Mutations in a minibinder designed against HypA

The starting design was a 68-residue minibinder modelled against the hydrogenase maturation factor HypA from Pseudomonadota. All structures and outcomes below came from structure prediction, not measurement, and may not reflect real binding.

Target sequence: MHELSVARALLRQVERLAGEHRALAVRGVTVRIGPLSGVEPGLLARAFPRAAAGSVADGAELRIESVPVRVHCEDCGAEGEAAPNRLACPACGSLNTRLAGGDEMLLVSLELETSDV

Starting binder sequence: QVEVDPDGGGRLRIIGLRVEDPYIRIFRPVIRFLQELQKSGKISPEEFEELRRELKEYLDEEFDRLEQ

The two are predicted to dock like this:
């Protein structure tokens, strides 16, 4: 299951950052996932506890922020949401657009437990 | 950026650290190419969805096989 591989990749970044901040534990992990990333949020949510077991992030809550596909229109300059399968400008309908969001898989925050106050 | 709670916890706010994984690295550029085909009218939105699903199924199977 490729979501386990993605969960392990996420865990490596979490462990690196937790170590840099000398955390005793990670209590929460927040990721941002777009529909064009190839990652299924539900499958990732099931895979992450398995990857994190025995690590500094064992038992951590995984929060997933689903974000829409967004485009920037080269014809009218508008930016807005578009269907994943049709990158049309929401204001003018042009297909002369570029992707402005929705293909990401990002780590965006951690909740850490530290010994310092 | 790190924000620290008064009670000794901390929130590390990150400006979008990309999670790197071979699956994602392969998936994204193919999807970008399919989007260019759809935008140019060479495939329909329905064909885009079919091809996206087929790509995902193919990569899921191949990565599962390589993990055995």
């Amino acid at each position: 299951m490729h979501e386990l591989s993605v969960a392990r990749a996420l865990l490596r970044q979490v462990e690196r950052l937790a170590g840099e901040h000398r955390a005793l534990a990670v209590r929460g992990v927040t990721v941002r996932i777009g529909p064009l990333s190839g990652v299924e949020p539900g499958l990732l949510a099931r895979a992450f506890p398995r990857a994190a077991a025995g690590s500094v992030a064992d038992g951590a809550e995984l929060r997933i922020e689903s974000v829409p596909v967004r485009v920037h229109c080269e014809d009218c300059g508008a930016e807005g949401e578009a269907a994943p399968n049709r990158l049309a400008c929401p204001a003018c309908g042009s297909l002369n657009t570029r992707l402005a969001g929705g293909d990401e898989m990002l780590l965006v925050s951690l909740e850490l437990e530290t010994s310092d106050v | 950026q790190v924000e620290v709670d008064p009670d000794g916890g901390g929130r590390l706010r990150i400006i979008g650290l990309r999670v790197e994984d071979p699956y994602i690295r392969i998936f994204r550029p193919v999807i970008r190419f399919l989007q260019e085909l759809q935008k140019s009218g060479k495939i329909s939105p329905e064909e885009f969805e079919e091809l996206r699903r087929e790509l995902k199924e193919y990569l899921d199977e191949e990565f599962d096989r390589l993990e055995q």

The binder's second strand and its flanking loops ran along target residues M105 to L112, joined to them by backbone hydrogen bonds. Binder L12, I14, L17 and V19 faced that strand and the neighbouring target helix. The binder's first helix lay across target L36 to V39, with its R28 and R32 forming salt bridges to target D103. Its second helix reached from target N85 and R86 to the target's N-terminus. Each round mutated the best design so far, called the parent.

Round 1. With E to N at position 49, predicted binding moved upward from the starting design. Both side chains rested against target N85 from the second helix, so the gain was indirect or subtle. Binder F48 shifted from target N85 to L87, binder P45 reached target L95, and binder K39 traded a backbone hydrogen bond for a salt bridge to target E74. The shorter side chain may have let this end of the binder settle more closely. The mutant became the parent.

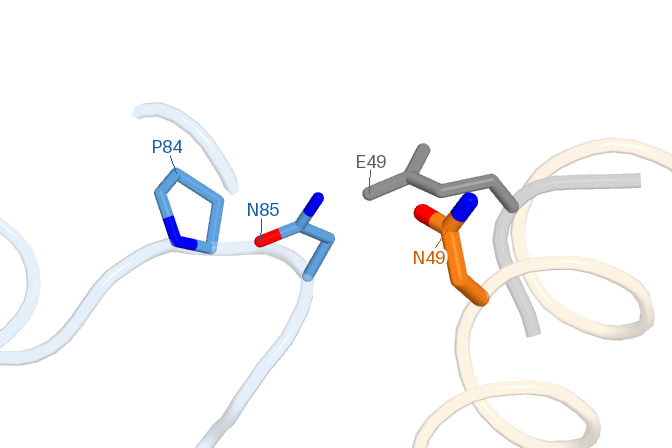
E to N at position 49 beside target P84 and N85, with the old side chain gray, the new one orange and target residues blue. In every panel, a dashed line is a polar contact in that particular model; the text goes by what most predictions agree on, which may be fewer bonds.

Round 2. Together, G to P at position 8, P to A at 45 and K to H at 56 were predicted to be highly detrimental to binding. Loop position 8 had no lasting target contact either way. In the second helix, A45 met target N85 in place of R86 and L95. H56 bonded to target H2 but gave up lysine's salt bridge to target E40 and hydrogen bond to the G38 backbone. Losing that long, charged side chain was a plausible cause, though it was not isolated. The parent was retained.

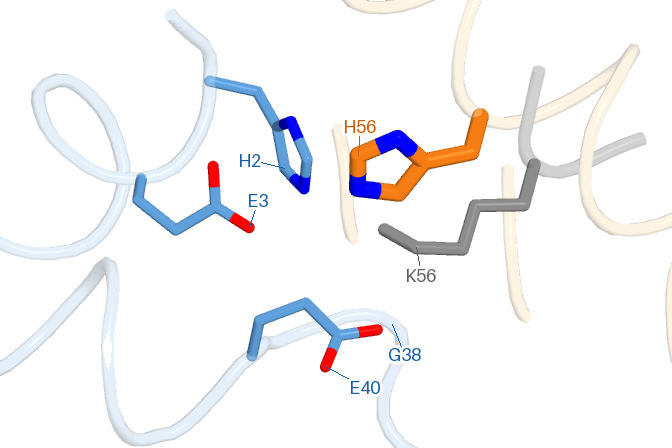
K to H at position 56, with target H2, E3, G38 and E40.

Round 3. Adding R to L at position 18, Q to W at 35 and K to L at 39 greatly loosened the predicted grip on the target. In the parent, loop residue R18 lay against target L106, while on the first helix Q35 bonded to the target T97 backbone and K39 paired with target E74. Hydrophobic replacements could have removed those polar interactions, but the mutant could not be placed reliably, so its contacts were unknown. It was discarded.

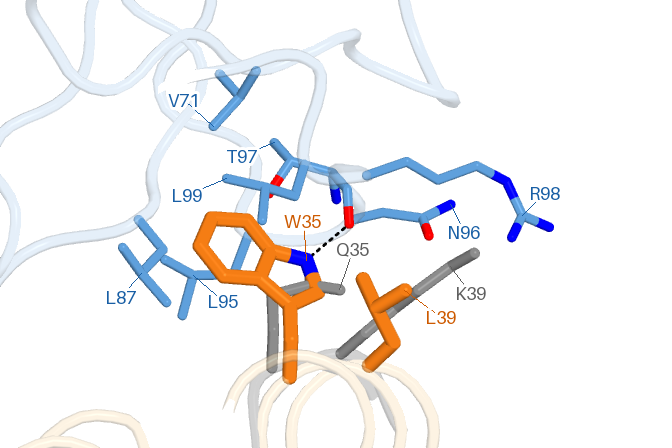
Q to W at position 35 and K to L at 39, with target L87 and L95 to L99.

Round 4. Relative to the parent, V to L at position 19, R to S at 52 and E to I at 67 made the predicted interaction weaker. In the loop, L19 kept its backbone bond to target M105 and reached Q13, but lost A9. On the second helix, S52 no longer reached target L36 and P84 as arginine had, and I67 lost a marginal contact with the target's N-terminus. Poorer fit at either 19 or 52 could have been responsible. None was kept.

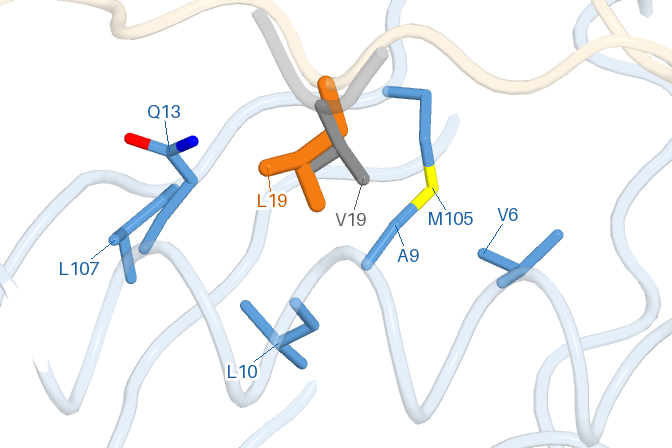
V to L at position 19, with target A9, L10, Q13 and M105.

Round 5. After Q to N at position 1, E to V at 3 and V to I at 19, modelled binding rose above the parent's. Positions 1 and 3 stayed clear of the target. I19 preserved valine's contacts with target A9, L10 and M105 and added Q13 and L107. Isoleucine keeps valine's branching near the backbone while adding a carbon, which probably filled this largely hydrophobic pocket better, although it was not tested alone. All three mutations were carried forward.

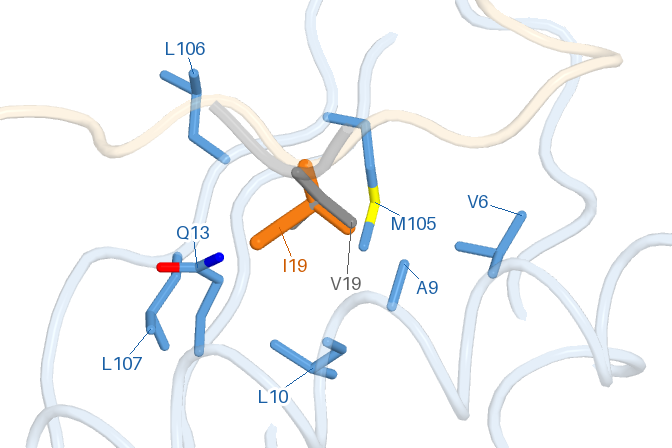
V to I at position 19, with target A9, L10, Q13, M105 and L107.

Round 6. For predicted binding, G to P at position 8 was neutral. Glycine had grazed target T114 and D116, and proline only grazed V117. This peripheral loop apparently tolerated a stiffer residue, which suggested that the loss in round 2 came from the other mutations. The parent stayed in place.

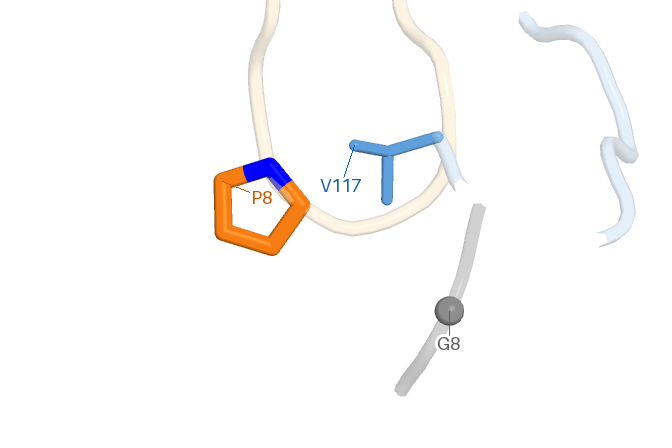
G to P at position 8 near target V117, with the old binder laid onto the new pose.

Round 7. Introducing D to Y at position 64 left the predicted grip essentially unchanged. Aspartate, late in the second helix, had only brushed target M1, and tyrosine made no persistent contact. The ring seemingly found no surface to cover, and it was not adopted.

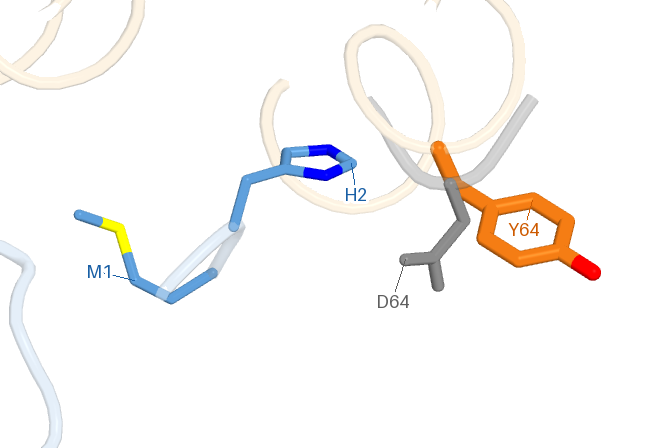
D to Y at position 64, with target M1 and H2.

Round 8. Combining I to L at position 14, R to K at 32 and K to F at 56 gave a weaker predicted interaction than the parent's. L14 kept its strand pairing with target V108 but lost contact with S109. K32 no longer reached target D103, and F56 lay against target G38 with no charge to offer E40. The missing salt bridges were a likely cost, and the set was dropped.

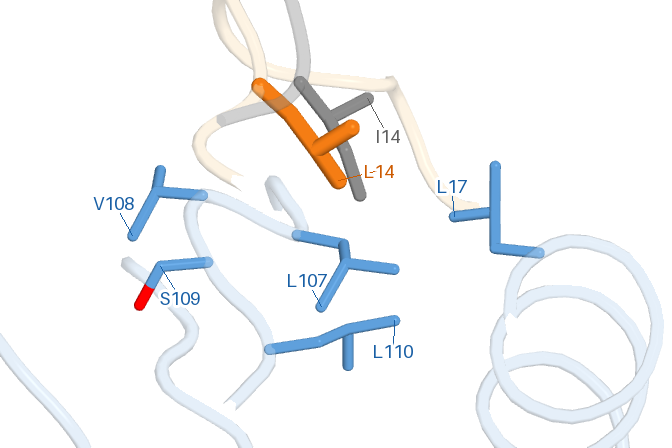
I to L at position 14, with target L17 and L107 to L110.

Round 9. With R to S at position 11, L to Q at 12 and E to R at 46, predicted binding moved downward. On the strand, S11 largely lost arginine's contact with target E111. Q12 kept its backbone bond to target L110 but lost leucine's side-chain contacts with target H21, L110 and L112. Position 46, on the second helix, gave up only a faint contact with target R86. A polar residue probably suited the hydrophobic patch at position 12 poorly. The parent was retained.

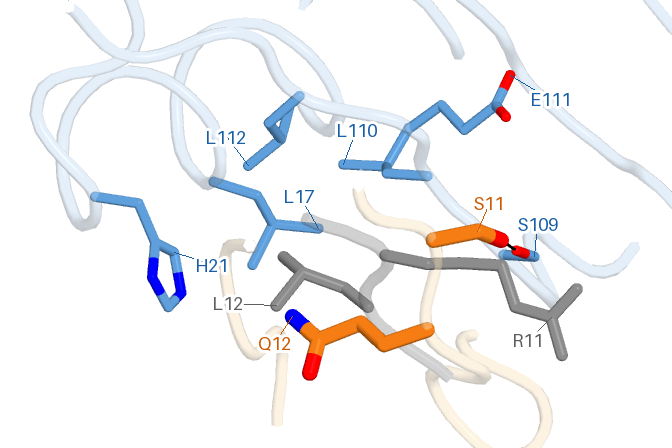
L to Q at position 12 and R to S at 11, with target H21, L110, E111 and L112.

Round 10. As a set, I to T at position 15, I to V at 19 and N to E at 49 were expected to be strongly detrimental to binding. Loop position 15 had no regular target contact in either form. V19 lost target Q13 and L107, and E49 lacked a hydrogen bond that N49 made to the target N85 backbone in this parent. These two reversions supported the readings of rounds 1 and 5, though T15 might also have contributed. None was kept.

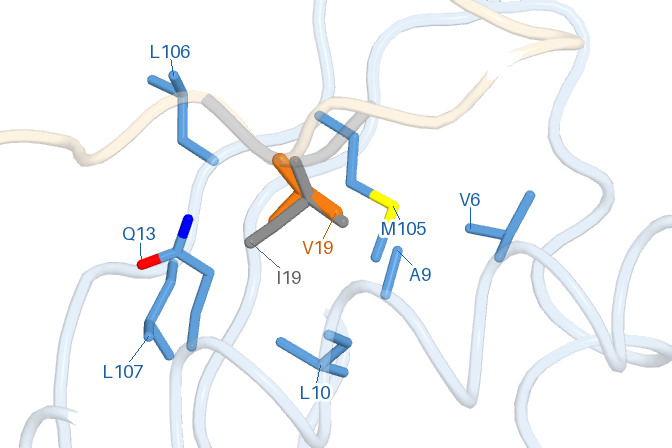
I to V at position 19, with target A9, L10, Q13, M105 and L107.

Round 11. Grafting R to K at position 28, K to L at 39 and F to Y at 48 onto the parent sharply loosened its modelled grip. K28 still touched target D103, and L39 still touched target E74, but both salt bridges were gone. Y48 met target L87 as phenylalanine had. As in round 3, leucine at 39 accompanied a large loss, hinting that this polar surface needed a polar partner, but it was never isolated. The mutant was rejected.

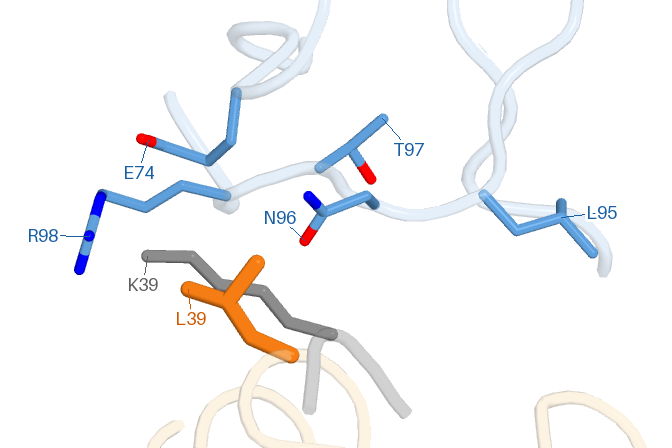
K to L at position 39, with target E74 and N96 to R98.

Round 12. On its own, L to Y at position 17 made the predicted interaction weaker. The loop residue kept its backbone bond to target L107 and its contact with target Q13, but its side chain no longer nestled against L107. The flat, bulkier ring presumably fitted between the target's helix and strand less well. Leucine was retained.

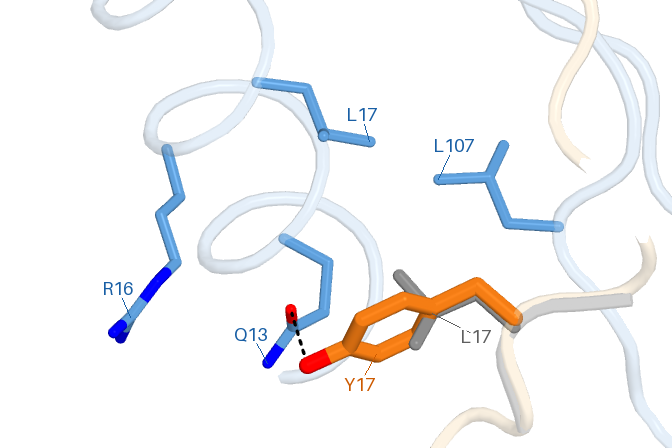
L to Y at binder position 17, with target Q13, R16, L17 and L107.

Round 13. Following D to T at position 21, K to R at 39 and N to D at 49, computed binding moved upward. Loop residue T21 kept contact with target V6 but lost a hydrogen bond to S5, and D49 stayed against target N85 without its backbone bond. R39 exchanged the salt bridge to target E74 for a hydrogen bond to N96 and lay along R98, despite their like charges. Binder E36 gained a salt bridge to target R98, and binder K56 bonded to the target G38 backbone. These new interactions may have outweighed the losses, but no single mutation could be credited. The mutant became the parent.

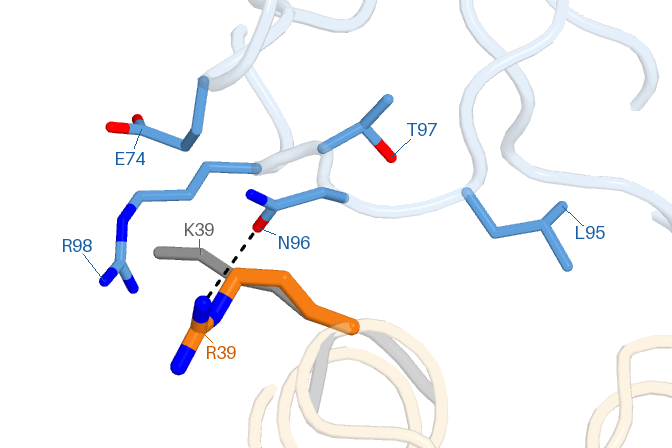
K to R at position 39, with target E74 and N96 to R98.

Round 14. Taken together, I to G at position 14, I to L at 24 and P to A at 45 were neutral for predicted binding. G14 kept only its backbone bond to target V108, but binder I15 moved in against target L107 and V108, possibly compensating for the missing side chain. On the first helix, L24 held target V39 but lost M105, while A45 preserved proline's contacts with target R86 and L95. The parent was unchanged.

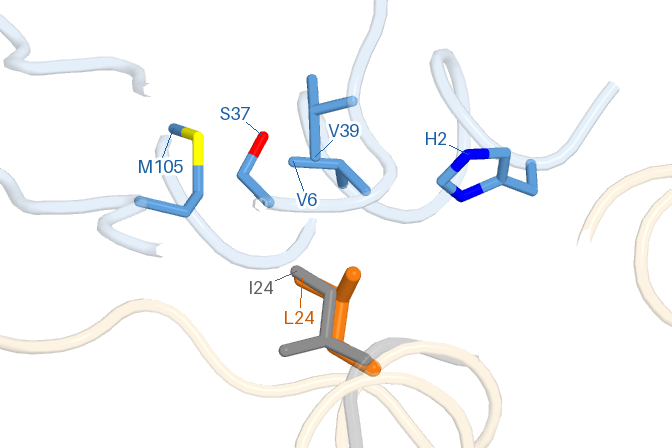
I to L at position 24, with target V6, V39 and M105.

Round 15. Adding L to K at position 17, R to K at 32 and F to H at 48 loosened the predicted grip. K17 kept its backbone bond but lost leucine's side-chain contacts with target Q13 and L107, and placed a positive charge near target R16. K32 retained the salt bridge to target D103 this time, and H48 still met target L87. Position 17 was therefore the likeliest source of the loss, in line with round 12. The set was dropped.

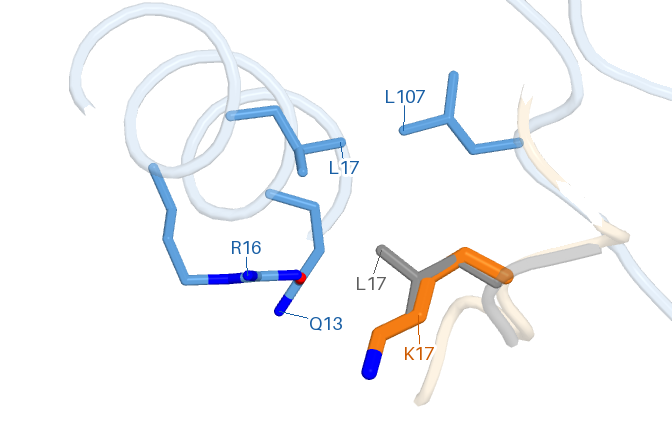
L to K at binder position 17, with target Q13, R16, L17 and L107.

Round 16. Compared with the parent, I to A at position 26 made the modelled interaction weaker. Neither residue engaged the target, so direct contacts did not explain the result. Further along the first helix, binder E36 lost its salt bridge to target R98 and other contacts shifted. Isoleucine may have supported the binder's own fold, and it was kept.

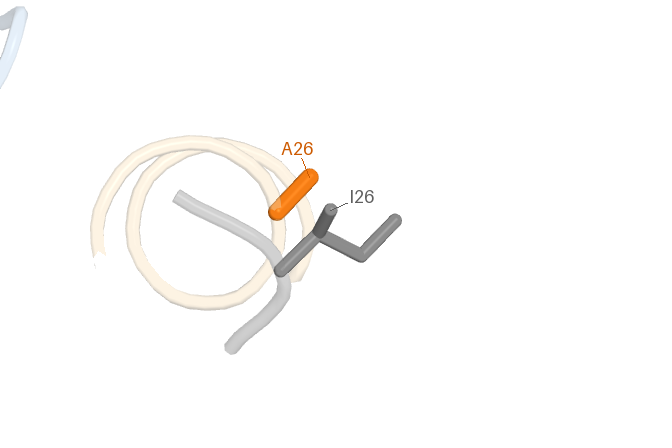
I to A at position 26, with no target residue close enough to be drawn.

Round 17. With R to M at position 13, R to E at 28 and E to K at 67, predicted binding fell steeply. M13, formerly at the margin, took over the place of binder L12 against target H21, L110 and L112, and binder R11 replaced G10 in pairing with target L112. The strand had apparently slipped by one residue. E28 turned a salt bridge with target D103 into a meeting of like charges, and K67 lost a hydrogen bond to the target M1 backbone. Both the slip and the repulsion were plausible causes. The parent was retained.

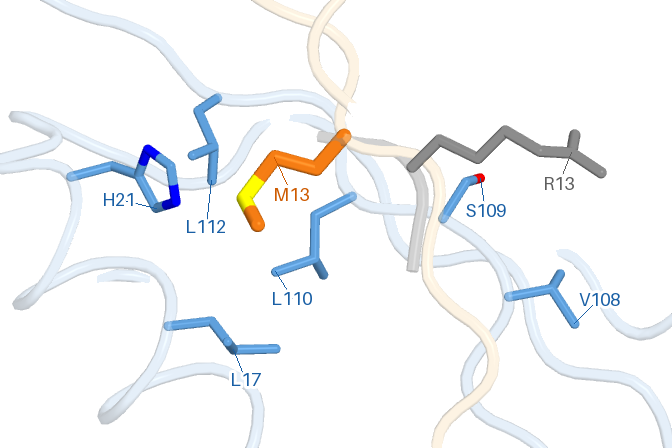
R to M at position 13, with target L17, H21, L110 and L112.

The best design overall came from round 13. Its interface was modelled with confidence, and its predicted binding was far better than that of the starting design. It carried Q to N at position 1, E to V at 3, V to I at 19, D to T at 21, K to R at 39 and E to D at 49.

Final binder sequence: NVVVDPDGGGRLRIIGLRIETPYIRIFRPVIRFLQELQRSGKISPEEFDELRRELKEYLDEEFDRLEQ

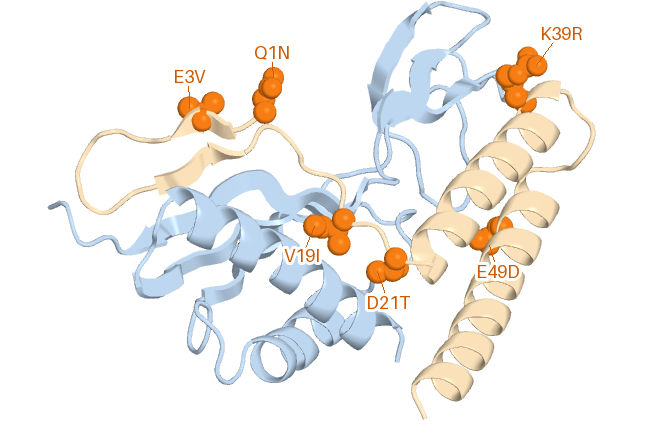
The final complex, with the target pale blue, the binder pale orange and side chains that differ from the start as orange spheres.

The predictions favored a binder that paired its backbone with target M105 to L112 and set aliphatic side chains between that strand and the neighbouring helix: leucine at binder positions 12 and 17, and isoleucine at 19. Around this core they favored arginine at 28 facing target D103, lysine at 56 facing target E40, a long basic residue at 39 and a short asparagine or aspartate at 49. Isoleucine at 26 mattered despite lying off the interface, whereas positions 8 and 64 tolerated the replacements tried.

The predictions argued against tyrosine at 17 and alanine at 26. Less directly, since these mutations came in groups, they disfavored a polar residue at 12, lysine at 17, an acid at 28, leucine at 39, a ring at 56, and a hydrophobic residue at 13 that could pull the strand out of register.